# Edits to a minibinder against a TfoX/Sxy family protein

The target was a TfoX/Sxy family protein from Planctomycetia, possibly a single domain of it.

Target sequence: MASPFVKYLLDMLSDLGDVRSRAMFGGYGIYHEGVMIGLIASGVFYLKVDDENRAAFEAEGSKPFTYRRKGKTKAVAMSYWEVPVDVLENREDLYQWARDAHAAAVRSKSKNRKRK

Starting binder: DLKEFKLLLKDMIKFLRKQPDVDKKNVDEFAKEIKKAAKKSGSADELFASLIAIYEKFGKKSLNLKEAINTFMASQ

Modelled complex:
């Protein structure tokens, strides 16, 4: 059963069409048109970022989802960045940010297709 | 960063093997699938997608394994 936060996000993103969640790792992956555009970890929503949409996140002071391997001092950043609260609360802003994340995710998949 | 993600998954498998409530046979099978996916993947994104699929498959087989993986990921 999806958490209330997941239900909120799916409703807010409904104008995109074809948005789905999949439970994973105690959180959720968020998919649009079969492509993962974001994730929820520890109650925080992150969207896919590349060079094309990174500046918007940096301007809001958002940080990437990170992990630190036990015994290491450096955190390793992933390509998913925290969505600002004011964006999460504004349907039109969230729509545009999610569209930009989908574009970033598609570009990432295009770079990886050659191995098949 | 593919290299760093592979190291994370190695750490995950070590963690899973230490959990007394998780059947070692299930961990070994999970680890075998993870190693296969890691060899085939050319990017961290591709390996992450594979991890999600493997996680779903093994989560249906063992709730204790699923919960242990969740615990490891939350600790990162």
């Amino acid at each position: 059963m999806a958490s209330p936060f997941v239900k909120y996000l799916l409703d807010m993103l409904s104008d995109l069409g074809d948005v789905r969640s999949r439970a994973m790792f105690g959180g959720y992956g968020i998919y649009h048109e079969g492509v993962m555009i974001g994730l929820i970890a520890s109650g925080v929503f992150y969207l896919k970022v590349d060079d094309e949409n990174r500046a918007a996140f940096e301007a809001e002071g958002s940080k990437p989802f990170t992990y630190r391997r036990k015994g290491k001092t450096k955190a390793v950043a992933m390509s998913y960045w925290e969505v600002p609260v004011d964006v999460l609360e504004n349907r039109e802003d969230l729509y545009q940010w999610a569209r930009d994340a989908h574009a970033a995710a598609v570009r990432s998949k295009s770079k990886n297709r050659k191995r098949k | 960063d593919l290299k760093e993600f592979k190291l994370l998954l190695k750490d995950m498998i070590k963690f899973l093997r230490k959990q007394p409530d998780v059947d070692k046979k299930n961990v070994d099978e999970f680890a075998k699938e993870i190693k296969k996916a890691a060899k085939k993947s050319g990017s961290a994104d591709e390996l992450f997608a594979s991890l999600i699929a493997i996680y779903e498959k093994f989560g249906k087989k063992s709730l204790n394994l699923k919960e242990a993986i969740n615990t490891f990921m939350a600790s990162q």

All structures and binding effects described here were predicted from computer models, not measured.

## Trial 1: E4M and I52K

E4M with I52K was flagged as probably binding more loosely than the starting design. Binder E4, in helix 1, had rested against target V76, and I52, in helix 3, against target M24, F25 and M36. The variant could not be placed reliably. A charged lysine probably suited that hydrophobic patch poorly, although the edits were not tested separately.

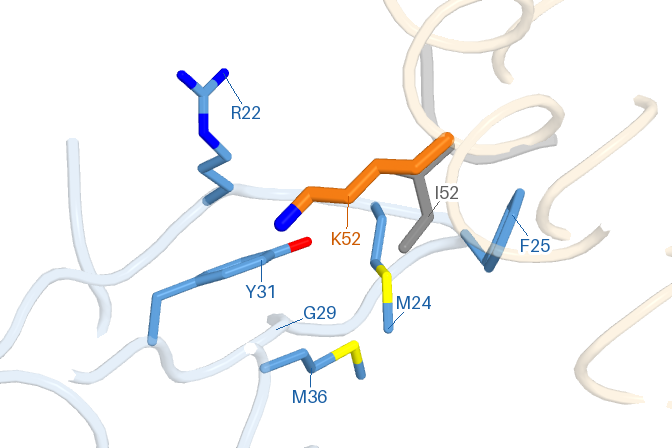
I52K, overlaid on the earlier design's pose near target M24, F25 and M36, with the old side chain gray, the new one orange and target residues blue. Here and below, any dashes link polar atoms that lie close in one sampled model; the text counts only contacts that most of the models share.

## Trial 2: D45Y and E56Q

Together, D45Y and E56Q lowered predicted affinity. In helix 3, binder D45 and E56 had formed salt bridges with target K48 and R22, respectively. Neither replacement carries a charge, which may explain the decline, but the variant's binding geometry was uncertain and neither edit could be singled out.

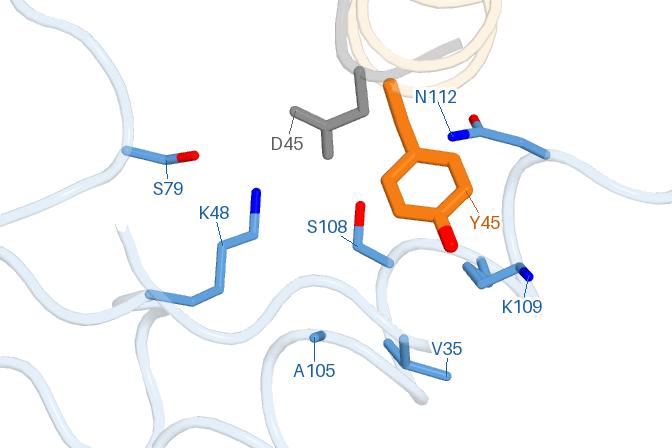
D45Y, overlaid on the earlier design's pose near target K48, S79 and N112.

## Trial 3: F48A

The F48A variant was predicted to bind the target worse. Binder F48, in helix 3, had lain against target M24 and F25. No dependable arrangement emerged for the variant, but replacing the ring with a methyl group presumably left a gap in the hydrophobic contact.

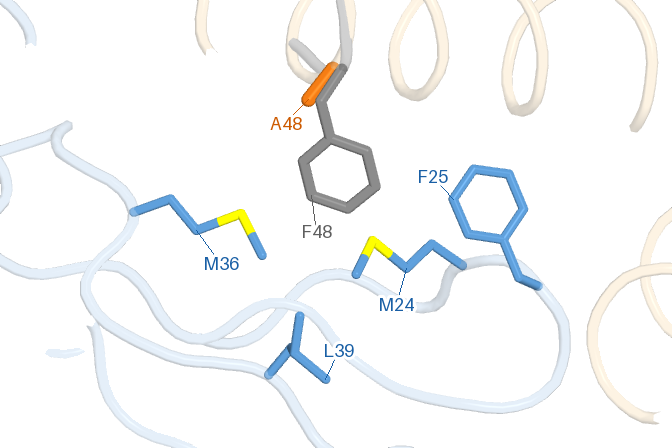
F48A, overlaid on the earlier design's pose near target M24, F25, M36 and L39.

## Trial 4: L8F and Q76M

L8F with Q76M was probably indistinguishable from the starting design in predicted binding. In helix 1, binder L8 had contacted target Y67, and phenylalanine reached R69 as well. At the binder's C terminus, Q76 had only grazed target R68 and R69, whereas methionine settled against F65 and Y67. The added nonpolar contact brought no evident net benefit, and neither edit was kept.

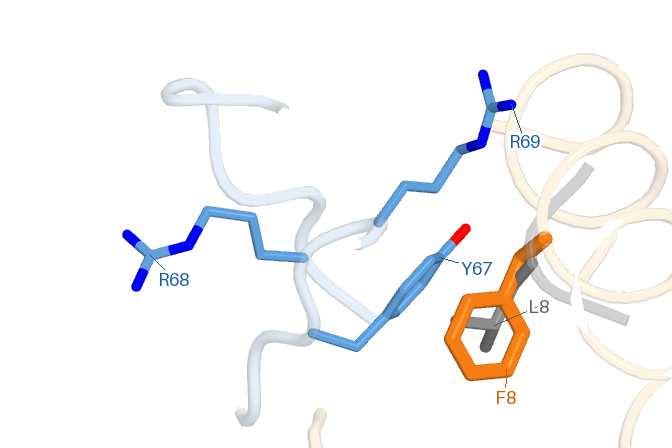
L8F beside target Y67, R68 and R69.

## Trial 5: E56D

E56D raised predicted affinity and was carried forward. The shorter acid preserved the salt bridge to target R22. Elsewhere, binder D45 gained a hydrogen bond to the backbone of target S79, binder E46 met target N112, and binder F48 reached target Y67. Binder E4 lost touch with target V76, and binder N70 lost its hydrogen bond to the target G26 backbone. Shortening the side chain may have let helix 3 seat more favorably.

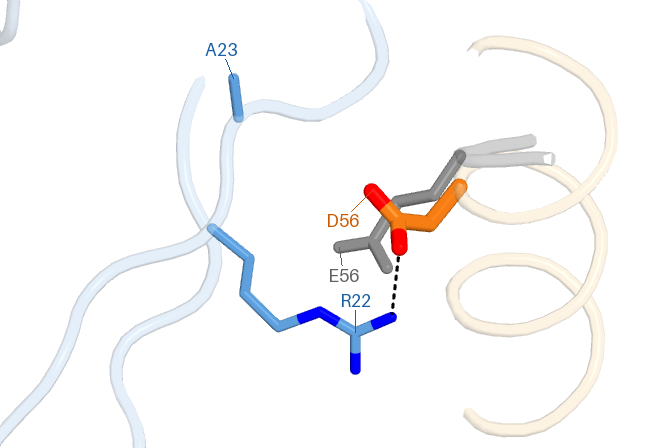
E56D beside target R22 and A23.

## Trial 6: N70Y

The N70Y variant was predicted to bind far worse than the best design so far. Binder N70, in helix 4, had touched target F25 and hydrogen-bonded to its backbone. The variant's position on the target was unresolved. Tyrosine was plausibly too bulky for a site where a short polar group approached the main chain.

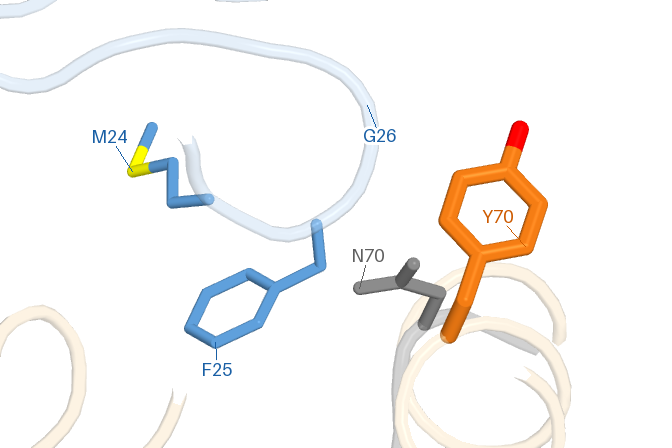
N70Y beside target M24, F25 and G26.

## Trial 7: E4K and A53S

E4K with A53S was flagged as probably looser than the best design so far. Binder residue 4 moved from target K74 to V76, while residue 53, previously without a stable contact, brushed target R22. Binder A44 and Q76 gained contacts with target M78 and Y67, but binder E46 left target N112, and binder N70 lost its hydrogen bond to target F25. Lysine may have been unfavorable near the target's basic R69 and K74, although its effect was not isolated.

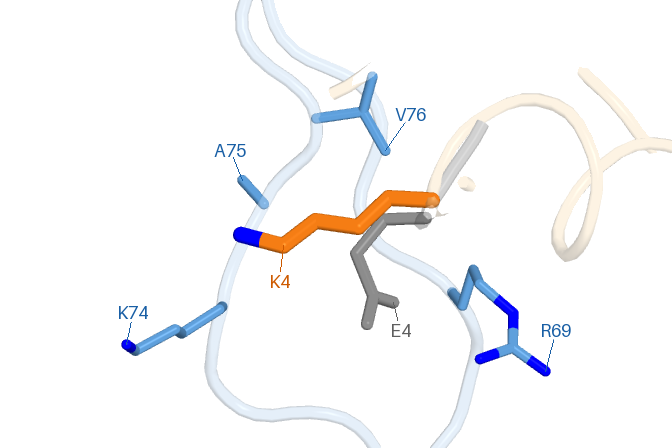
E4K beside target R69, K74 and V76.

## Trial 8: L51M

L51M reduced predicted affinity. Leucine and methionine at this helix 3 position both contacted target F25, so the contacts did not explain the result. The branched, less flexible leucine may simply have fitted the ring better.

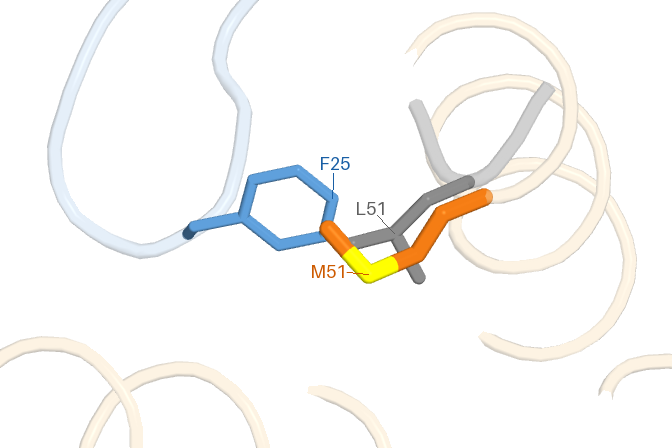
L51M beside target F25.

## Trial 9: A49D

The A49D variant was predicted to bind far better and became the best design so far. Binder A49, in helix 3, had made no lasting contact, and aspartate only skimmed target Y80. Binder D1 and E4 gained contact with target V76, and E4 formed a salt bridge with target R69. The salt bridge from binder D45 to target K48 was lost, as was the hydrogen bond from binder Q76 to the target K70 backbone. Added negative charge may have complemented this basic surface, but the local contact did not account for so large a gain.

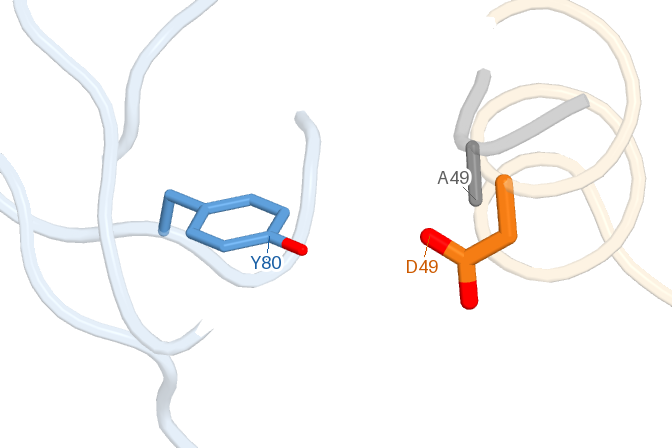
A49D beside target Y80.

## Trial 10: D11N and G42L

D11N with G42L was probably no different in predicted binding from the best design so far, and was not kept. In helix 1, asparagine reduced binder D11's salt bridge with target R69 to a glancing contact. In a binder loop, leucine leaned on target R115, which G42 had scarcely reached. The two effects may have cancelled, or both may have been small.

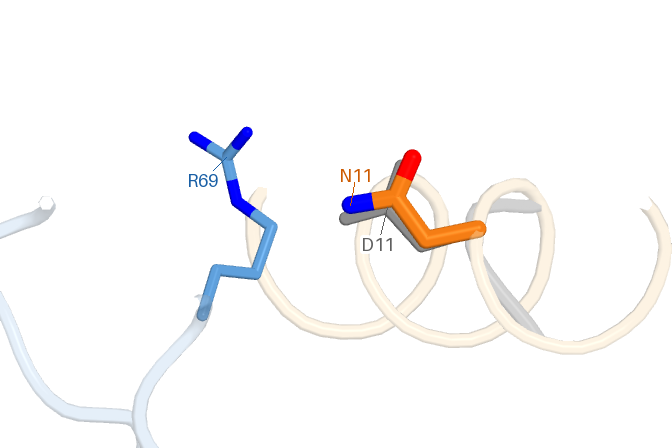
D11N beside target R69.

## Trial 11: K66R and N70D

K66R and N70D together increased predicted affinity, and both were carried forward. Neither lysine nor arginine at binder position 66, in helix 4, engaged the target consistently. Binder D70 retained asparagine's contact with target F25 and the hydrogen bond to its backbone, consistent with a preference for a small polar residue. The contacts did not reveal why the design improved or which edit was responsible.

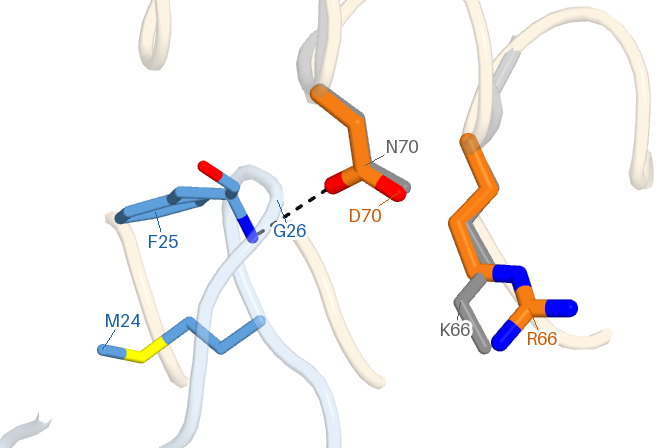
N70D and K66R, shown with target M24, F25 and G26.

## Trial 12: D45P

The D45P variant was predicted to bind about as well as the best design so far, and was not adopted. Binder D45 had hydrogen-bonded to both the side chain and backbone of target S79, whereas proline simply rested against M78 and S79. Binder D49 gained a salt bridge with target K48 and a hydrogen bond to Y80, while binder F5 lost contact with target Y67 and V76. The new D49 interactions may have offset the losses.

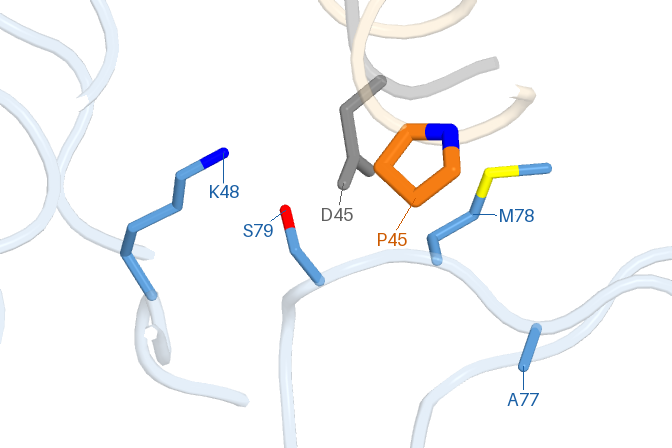
D45P beside target K48, M78 and S79.

## Trial 13: L8I

L8I was flagged as probably equivalent in binding to the best design so far, and leucine was retained. Both isomers contacted target Y67 and R69, although the variant lacked the salt bridge between binder E4 and target R69. Together with the earlier phenylalanine variant, this suggested tolerance for different hydrophobic shapes.

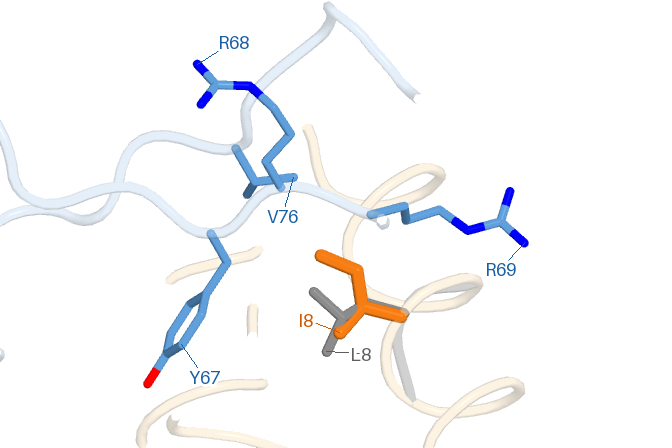
L8I beside target Y67, R69 and V76.

## Trial 14: F48I

F48I sharply lowered predicted affinity. Binder F48 had by now contacted target F25, L39, Y67, M78 and Y80, of which isoleucine reached only M78. Binder D45 traded its contact with target S79 for K48, and binder D70 gained a hydrogen bond to the target G26 backbone. The backbone of binder K40 lost its hydrogen bond to target R115. As with alanine, the smaller side chain apparently could not fill the space occupied by the ring.

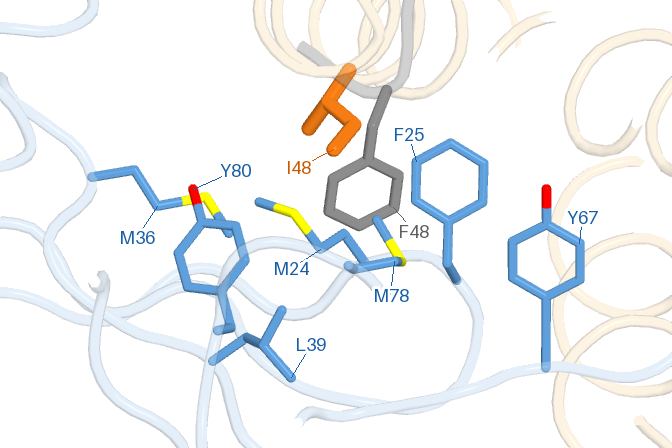
F48I among target F25, L39, Y67, M78 and Y80.

## Trial 15: S41W

The S41W variant was expected to bind the target less well. Binder S41, in the loop after helix 2, had lightly touched target R115. Tryptophan instead lay against target N112 and K116, and the backbone hydrogen bond from binder K40 to target R115 disappeared. Contact between a large ring and these polar residues was probably a poor exchange for that bond.

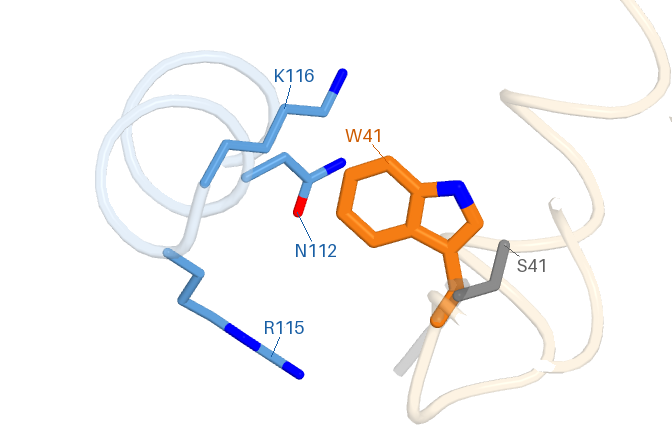
S41W beside target N112, R115 and K116.

## Trial 16: Q76W

Q76W was flagged as probably far looser than the best design so far. Binder Q76 had contacted target Y67 and formed a backbone-to-backbone hydrogen bond with R68. Tryptophan contacted target F65 and Y67 without that bond. Binder E4 also lost its salt bridge to target R69, and binder F5 its contact with target V76. Methionine had reached the same aromatic residues in an earlier, neutral pair of edits, so tryptophan's rigid bulk may have been the difficulty.

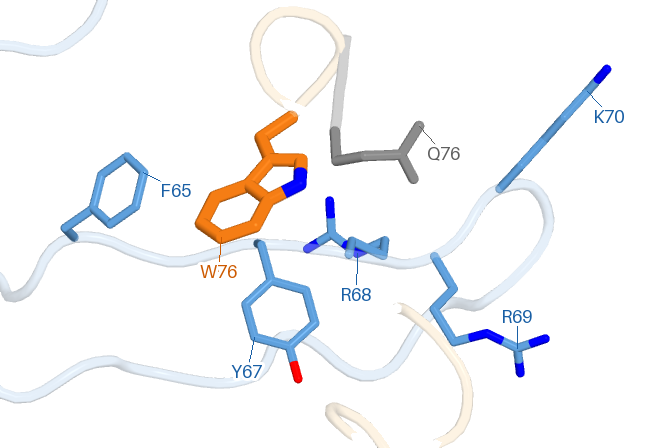
Q76W beside target F65, Y67 and R68.

## Final design

The best design overall came from trial 11 and carried A49D, E56D, K66R and N70D. It was predicted to bind far better than the starting design, and its interface was modelled with confidence.

Final binder: DLKEFKLLLKDMIKFLRKQPDVDKKNVDEFAKEIKKAAKKSGSADELFDSLIAIYDKFGKKSLNLREAIDTFMASQ

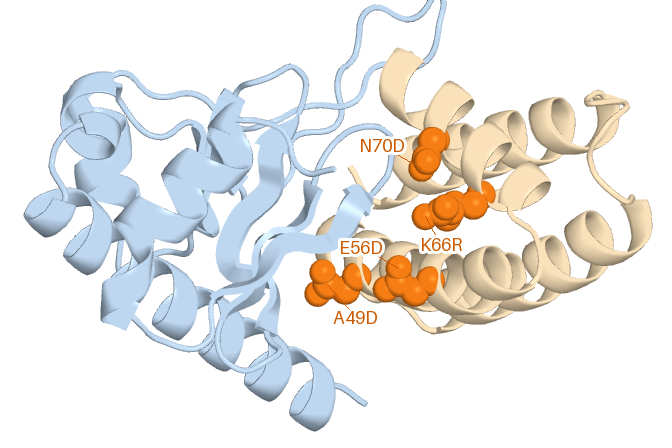
The final complex, with the target pale blue, the binder pale orange and side chains that differ from the start as orange spheres.

## What the predictions favored

The predictions favored a hydrophobic center around target F25, formed by binder F48, L51, I52, Y55, I69 and M73. Position 48 did best with its aromatic ring, and position 51 preferred leucine to methionine. Binder F5 and L8 covered target Y67, with some freedom in hydrophobic shape at position 8.

Around this center, acidic binder residues faced basic target residues: D1 paired with K74, E4 and D11 with R69, E46 with R115, and D56 with R22. Aspartate was favored over glutamate at binder position 56 and strongly over alanine at 49, although not every acid appeared essential, as D45P showed. Binder position 70 suited a small polar side chain able to hydrogen-bond to the target F25 backbone.

The models argued against shrinking binder F48 and against large aromatics at binder positions 41, 70 and 76. Less certainly, because the evidence came from paired edits, they also disfavored lysine at binder positions 4 and 52.